The binder covered a largely hydrophobic surface of FlbD, a flagellar protein from Bacillales: one face of a helix, the loop beyond it and a neighbouring patch, with acidic residues at the edges.

Target sequence: MIKVTRLNGKCFHINALYIDTVESLPDTTITFTNNKKIVVLEKEEEMVEAIIQFYRTVNILGFRNDVEEGT

Starting minibinder, 76 residues: SNPAARQRLLHRAALEAVRRMARQLERRDRELAREKRRVVREMERVPDDASYEEIRRGTRLGADFMIKAIDKLQQQ

Co-folded model of the target and the binder:
Amino acid sequence: MIKVTRLNGKCFHINALYIDTVESLPDTTITFTNNKKIVVLEKEEEMVEAIIQFYRTVNILGFRNDVEEGT
Amino acid sequence: SNPAARQRLLHRAALEAVRRMARQLERRDRELAREKRRVVREMERVPDDASYEEIRRGTRLGADFMIKAIDKLQQQ
């Protein structure tokens, strides 16, 4: 999940796996795979960094089943 | 252009995430592990001089695979 801030200052979380595009128009506009769009305060570069950090973490602790399978 | 360069960074991060998920899938779901290999191969084939659209399409393959894998593993 990535925390983003709408233009009115309200924060919320988005699942970066559903992000299709991130564009500066001129404010940062995120388009999701269902064609929904939001405009956020974060700069495009900040969003790219956040998405990269999301991809770095999606693989580590979200799934603890290897502990349950008796490794 | 800025869009293509940024998409290439995202593509690389998505590819690395898909590769890491493979290690978690090995003993849990063989069908996902095989599908992952195909997805990684396709993502690796995106050339360095690919257009923004080609890179974005490749990145989408990785993200869609991860959505499918997470959903399936959470149902187990």
């Amino acid at each position: 999940m990535i925390k983003v801030t709408r233009l009115n200052g309200k924060c919320f979380h988005i699942n970066a796996l559903y992000i299709d595009t991130v564009e500066s128009l001129p404010d940062t506009t995120i388009t999701f795979t269902n064609n929904k769009k939001i405009v956020v305060l974060e700069k495009e570069e900040e969003m790219v960094e956040a998405i990269i950090q999301f991809y770095r973490t999606v693989n580590i602790l979200g799934f603890r089943n290897d502990v349950e399978e008796g490794t | 252009s800025n869009p293509a360069a940024r998409q290439r960074l995202l593509h690389r991060a998505a590819l690395e995430a898909v590769r890491r998920m493979a290690r978690q899938l090995e003993r849990r779901d063989r069908e996902l592990a095989r599908e992952k290999r195909r997805v990684v191969r396709e993502m690796e084939r995106v050339p360095d001089d690919a257009s923004y659209e080609e890179i974005r399409r490749g990145t989408r393959l990785g993200a869609d695979f991860m959505i499918k894998a997470i959903d399936k593993l959470q149902q187990q």

Binder helix 1 lay along target Val48, Ile51, Ile52 and Tyr55, while helix 3 crossed the target's Leu17 to Thr21 stretch. All structures, and all gains, losses and neutral effects, were computational estimates rather than measurements. Each mutant was made from the best design so far, called the parent sequence, and every mutation was in the binder.

## Mutant 1

Leu9→Phe, Ala63→Phe and Ile67→Val came together. Leu9 had grazed target Ile52, Ala63 had grazed target Leu17 and Tyr55, and Ile67 had rested on target Leu17 and Tyr18. Binding was expected to be far weaker than the parent sequence's. No reliable pose emerged. The new rings may have crowded the interface, but no single mutation could be blamed.

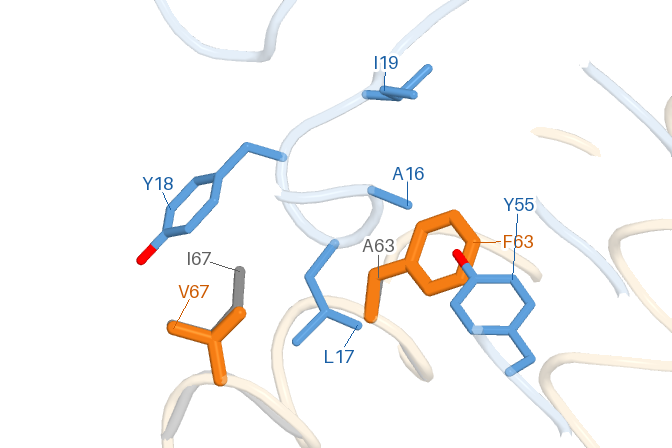
Ala63→Phe and Ile67→Val overlaid on the parent pose, with old side chains gray, new ones orange and target residues, including Leu17, Tyr18 and Tyr55, blue. Only one of the repeated predictions is pictured each time, with dashes for its possible hydrogen bonds; only those that persist from model to model count as bonds in the text.

## Mutant 2

Leu9→Arg replaced the helix 1 leucine that brushed target Ile52. The predicted binding call was essentially unchanged, and the parent sequence was kept. Arg9 lay against target Ile52 and formed salt bridges with Glu45 and Glu49, but binder Gln24 lost its hydrogen bond to the target loop. Exposed salt bridges compete with water and may have added little.

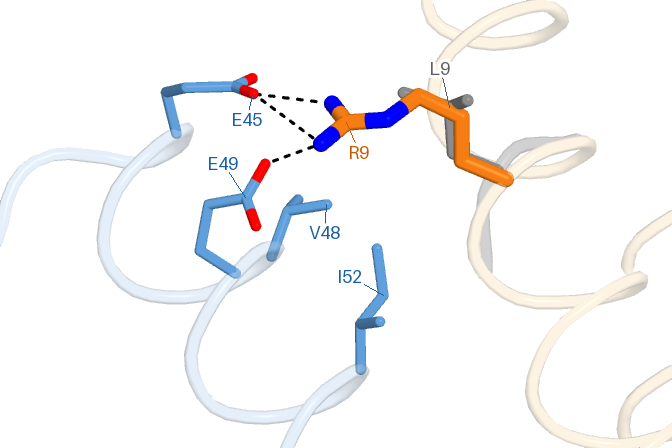
Leu9→Arg beside target Glu45, Glu49 and Ile52.

## Mutant 3

Ala63→Ser added a hydroxyl to helix 3, where alanine had lightly touched target Leu17 and Tyr55. Interaction with the target was predicted to be strongly disfavoured. The binder could not be placed with confidence, perhaps because burying a polar group against this hydrophobic patch was costly.

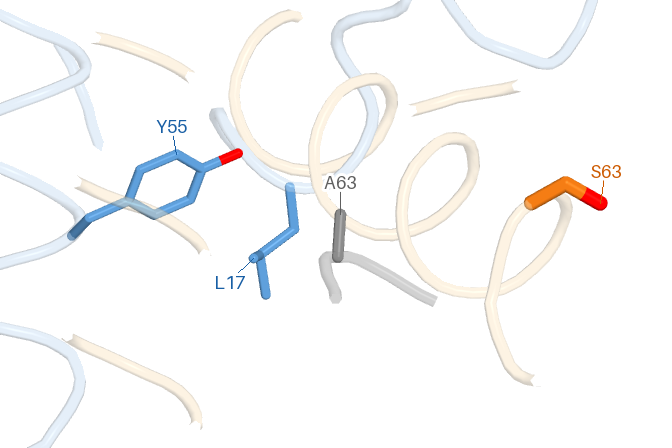
Ala63→Ser overlaid on the parent pose, near target Leu17 and Tyr55.

## Mutant 4

Arg60→Lys and Ile67→Met both altered helix 3. Arg60 had hydrogen-bonded to the backbone of target Leu17 and Ile19 and leaned on Thr33, while Ile67 had covered target Leu17 and Tyr18. Much weaker binding was expected than for the parent sequence, and no dependable complex was found. Lysine may have failed to bridge backbone carbonyls as arginine's broad guanidinium group can, though the flexible methionine could also have been responsible.

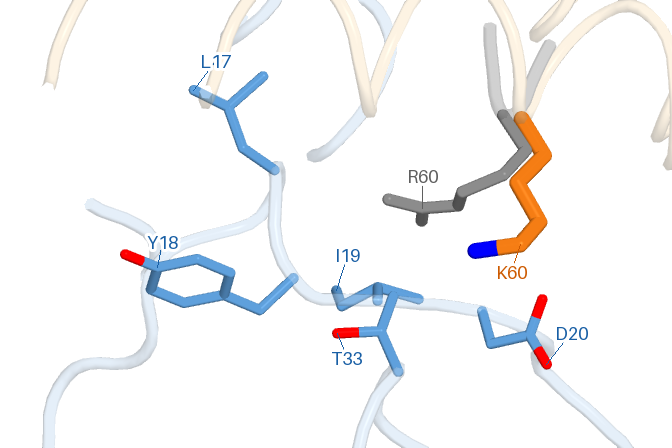
Arg60→Lys with target Leu17, Ile19 and Thr33.

## Mutant 5

This mutant combined Leu10→His, Arg20→Trp and Arg56→Leu. Leu10 had nestled among target Val48, Ile51 and Ile52, and Arg20 had skimmed target Tyr55, Arg56 and Asn59. The binder's own Arg56 had paired with target Asp20 and touched Thr21. The computed call was sharply weakened binding, without a trustworthy pose. A polar ring in a hydrophobic cluster and the removal of a salt bridge were both plausible causes.

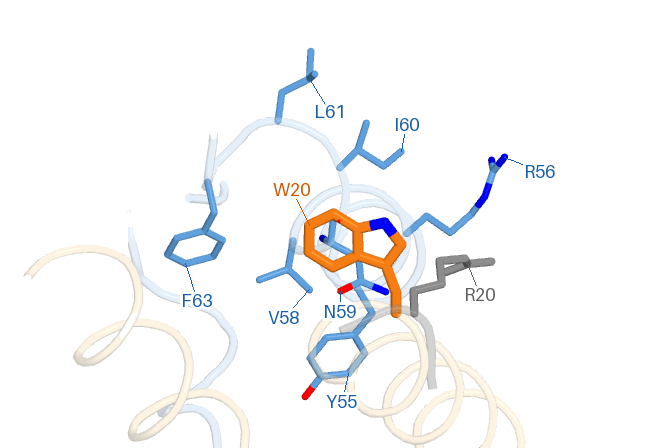
Arg20→Trp overlaid on the parent pose, near target Tyr55, Arg56 and Asn59.

## Mutant 6

The mutations were Arg6→Ala, Ala14→Gln and Gln74→Phe. Arg6 had formed a salt bridge with target Glu44 and contacted Val48, Ala14 had sat against target Tyr55, and Gln74 had just reached target Phe63. Interaction was modelled as heavily disfavoured, and the binder's placement was uncertain. Alanine could not keep the salt bridge, and glutamine may have been too large beside the tyrosine.

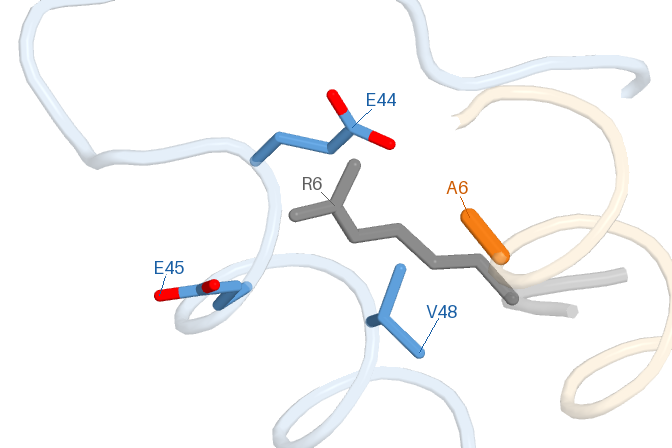
Arg6→Ala with target Glu44, Glu45 and Val48.

## Mutant 7

Gln24→Glu was paired with Ala63→Leu. Gln24 had hydrogen-bonded to the backbone of target Ile60, and Ala63 had only grazed target Leu17 and Tyr55. Binding was expected to be far stronger, and this mutant became the parent sequence.

Glu24 now rested on target Ile60 and Leu63 on target Tyr55, while binder Met66 lost its contacts with target Leu17 and Tyr55. Leucine probably filled hydrophobic space that alanine had left open, although the two mutations were not tested separately.

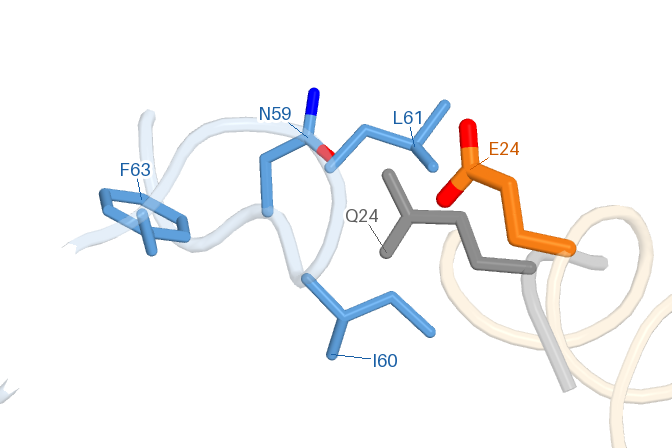
Gln24→Glu beside target Asn59, Ile60 and Leu61.

## Mutant 8

Arg6→Asn, Ala14→Leu and Arg28→Ile all fell in helix 1. The old residues had, respectively, paired with target Glu44, pressed on Tyr55 and brushed Leu61. The predicted call was greatly weakened binding relative to the parent sequence.

Asn6 hydrogen-bonded to target Glu44 and touched Val48, Leu14 still met target Tyr55, and Ile28 made no lasting contact. The pose shifted, adding contacts on helix 3 but costing some at binder Ala13, Arg20 and Glu24. The bulkier Leu14 may have pushed helix 1 out of position.

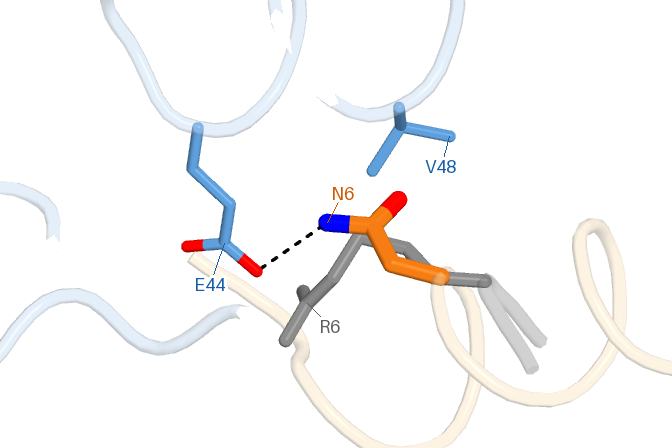
Arg6→Asn with target Glu44 and Val48.

## Mutant 9

Val40→Ile enlarged a helix 2 residue that had no regular contact with the target. Interaction was predicted to be disfavoured. Ile40 also stayed off the interface, and binder Met66 regained target Leu17, so the contacts did not explain the decline.

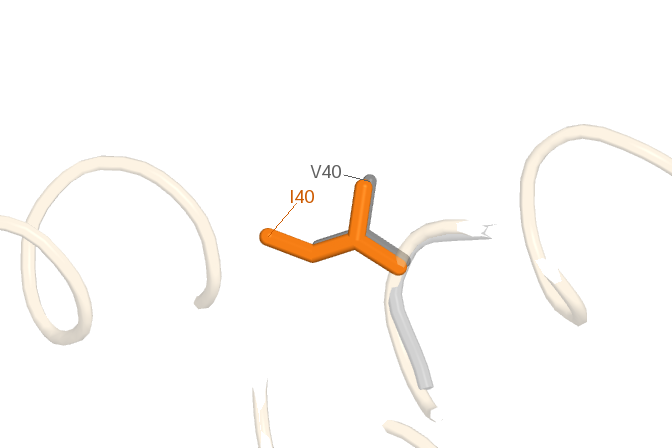
Val40→Ile, with no target residue close enough to draw.

## Mutant 10

Gln74→Phe, this time alone, changed a helix 3 residue with no stable target contact in the current parent sequence. Binding was expected to be much weaker. Phe74 found no steady partner, and binder Met66 again picked up target Leu17. Neither observation accounted for so large a loss.

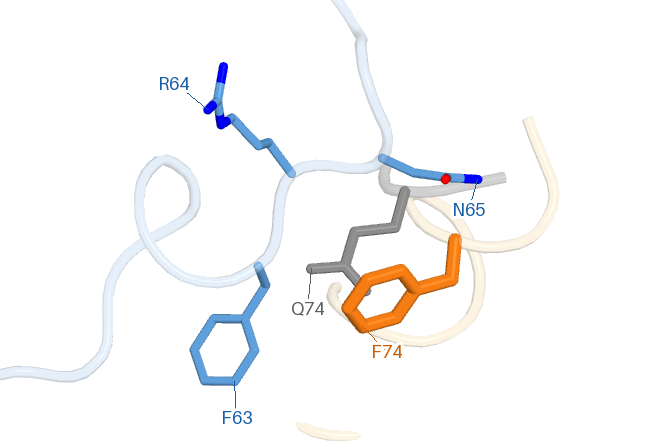
Gln74→Phe near target Phe63, Arg64 and Asn65.

## Mutant 11

Arg28→Phe and Tyr52→Met replaced residues in glancing contact with target Leu61 and Thr21, respectively. The computed binding call was weakened relative to the parent sequence. Phe28 only skimmed target Arg64, and Met52 held no contact. Binder Glu24 left target Ile60, and binder Arg56 lost its salt bridge to target Asp20, suggesting that changes at the rim had disturbed useful neighbours.

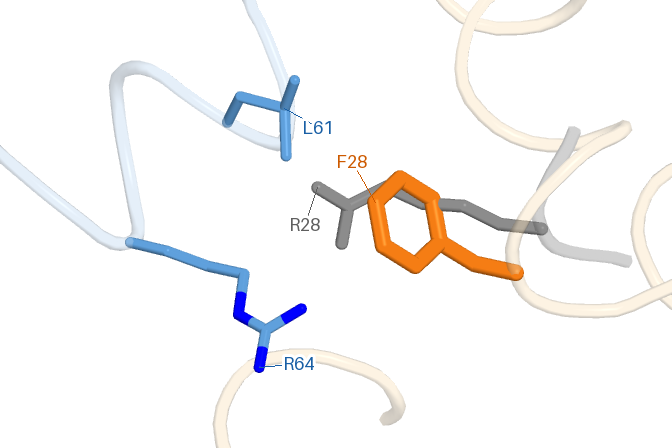
Arg28→Phe with target Leu61 and Arg64.

## Mutant 12

Ala4→Ser changed a residue early in helix 1 that did not engage the target. Interaction was predicted to be about unaffected, and the mutation was not carried forward. Ser4 was equally uninvolved, which probably explained why a hydroxyl was tolerated here.

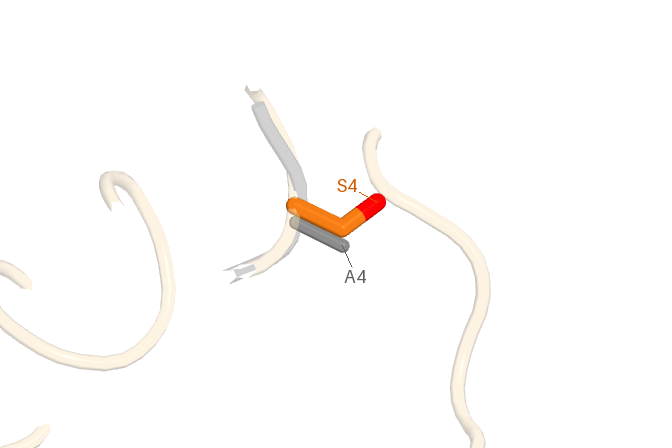
Ala4→Ser, with no target residue within drawing range.

## Mutant 13

Leu10→Ile came with Tyr52→Asn and Leu73→Met. Leu10 had contacted target Val48, Ile51 and Tyr55, Tyr52 had brushed target Thr21, and Leu73 had lain on target Ile60. Binding was expected to be weaker than the parent sequence's. Ile10 kept only target Val48, Asn52 had no steady partner, and Met73 retained target Ile60. Isoleucine branches closer to the backbone than leucine and may have fitted the cluster less well, though its effect was not isolated.

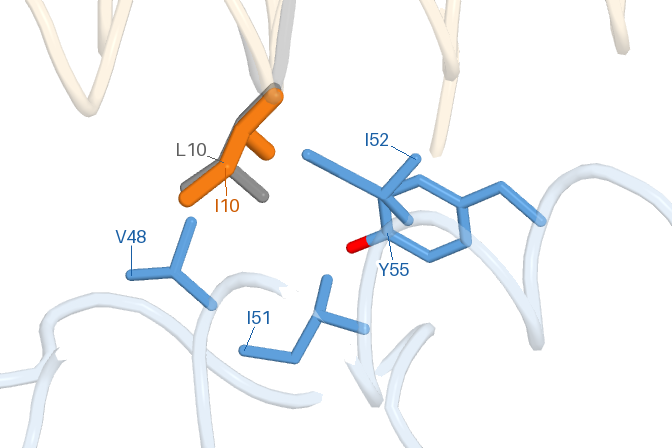
Leu10→Ile with target Val48, Ile51, Ile52 and Tyr55.

## Mutant 14

Ala13→Lys and Arg56→Asn were made together. Ala13 had fitted against target Ile52 and Tyr55, and binder Arg56 had engaged target Asp20 and Thr21. The predicted call was severely weakened binding, with no credible pose. A long, charged lysine probably suited the snug hydrophobic site poorly, and neutral asparagine could not replace the salt bridge.

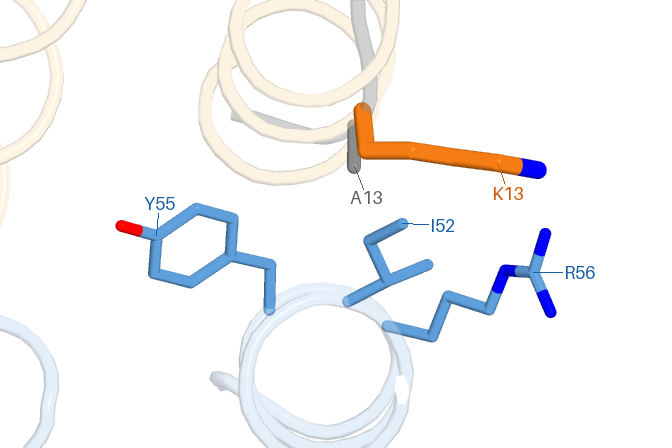
Ala13→Lys overlaid on the parent pose, near target Ile52, Tyr55 and Arg56.

## Mutant 15

Leu9→Arg returned alongside Glu24→Ile and Glu42→Arg. Leu9 had grazed target Ile52, Glu24 had rested on target Ile60, and Glu42 in helix 2 had been off the interface. Interaction was predicted to be favoured, and all three mutations entered the parent sequence.

Arg9 paired with target Glu45 and lay against Ile52. Neither Ile24 nor Arg42 made a consistent contact, and binder Leu25 lost target Ile60. Each mutation made the binder more positive, which may have suited the acidic edges of the site. Arg9 alone had been neutral in an earlier background, so it could not take sole credit.

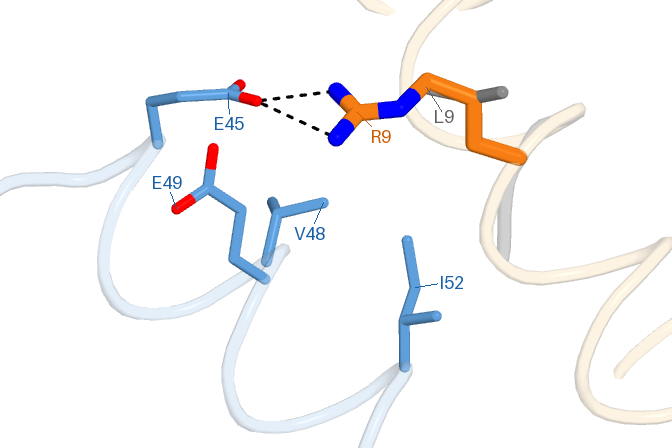
Leu9→Arg with target Glu45, Val48, Glu49 and Ile52.

## Mutant 16

Lys36→Ala shortened a helix 2 side chain that had no persistent target contact. Binding was expected to be stronger than the parent sequence's, and the mutation was kept. Ala36 remained off the interface, but binder Met21 and Leu25 now met target Ile60, and binder Arg28 met target Leu61. The effect was presumably indirect: alanine favours helices and may have helped the bundle settle helix 1 against the target loop.

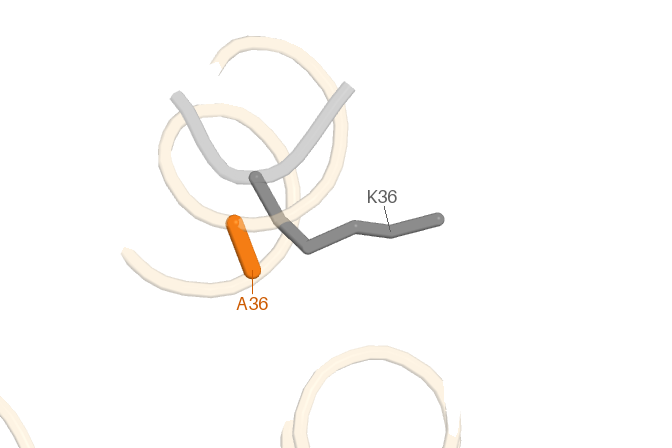
Lys36→Ala, with no target residue near enough to show.

## Mutant 17

Glu16→Lys was combined with Ile67→Ser. Glu16 had lacked a steady target partner, whereas Ile67 had covered target Leu17 and Tyr18. The computed call was greatly weakened binding. Lys16 also found no partner. Ser67 hydrogen-bonded to target Tyr18, while binder Leu25, Arg28 and Met66 lost contacts. The hydrogen bond was probably poor compensation for isoleucine's hydrophobic surface.

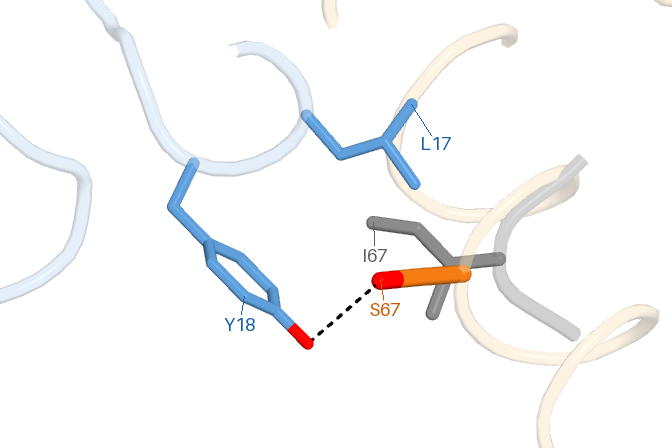
Ile67→Ser beside target Leu17 and Tyr18.

## Mutant 18

Ala17→Asn accompanied the reversion Leu63→Ala. Ala17 had lightly touched target Tyr55 and Val58, and Leu63 had pressed on target Tyr55. Interaction was predicted to be strongly disfavoured. Asn17 lay against that tyrosine, but Ala63 scarcely reached it and binder Leu10 lost it, despite new contacts elsewhere on helix 3. This fitted a role for Leu63 in enclosing the ring, although asparagine might have shared the blame.

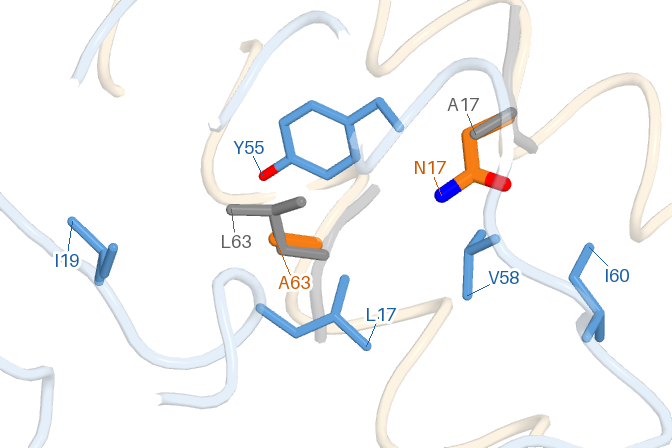
Ala17→Asn and Leu63→Ala with target Leu17, Tyr55, Val58 and Ile60.

## The best design

Mutant 16 was the best overall, with predicted binding far better than the start's and a confidently modelled interface. Relative to the start, it carried Leu9→Arg, Gln24→Ile, Lys36→Ala, Glu42→Arg and Ala63→Leu.

Final sequence: SNPAARQRRLHRAALEAVRRMARILERRDRELAREARRVVRRMERVPDDASYEEIRRGTRLGLDFMIKAIDKLQQQ

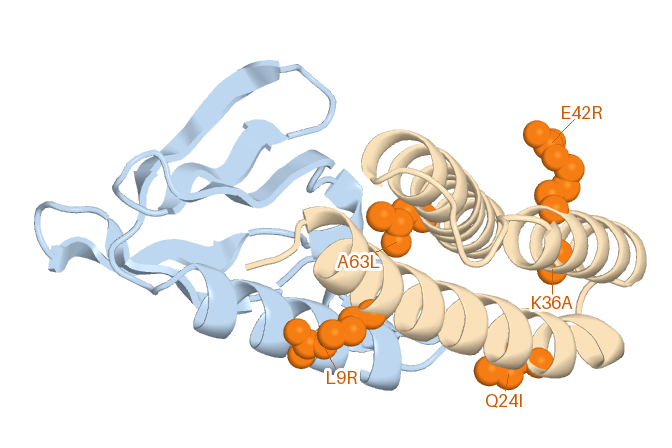
The whole final complex, with the target pale blue, the binder pale orange and side chains that differ from the start as orange spheres.

## What FlbD wanted from a binder

The predictions favoured a close hydrophobic fit around target Tyr55, with leucines at binder positions 10 and 63 and small alanines at 13 and 14. Binder Met66 and Ile67 extended this surface over the target's Leu17 and Tyr18 patch. In the final model, nonpolar side chains at binder positions 21, 24, 25, 70 and 73 gathered around target Ile60.

Around that core, the favoured design used arginines. Binder Arg6, Arg9 and Arg56 paired with target Glu44, Glu49 and Asp20, respectively, while binder Arg20 and Arg60 hydrogen-bonded to the target backbone. Every mutant that replaced arginine at 6, 20, 56 or 60 fared much worse, though always in company with other mutations.

The predictions argued directly against serine at binder position 63, phenylalanine at 74 and isoleucine at 40. Less certainly, they argued against larger residues at 13 and 14 and against replacing Leu10 or Ile67. They also favoured alanine over lysine at 36, so even positions away from the target deserved care.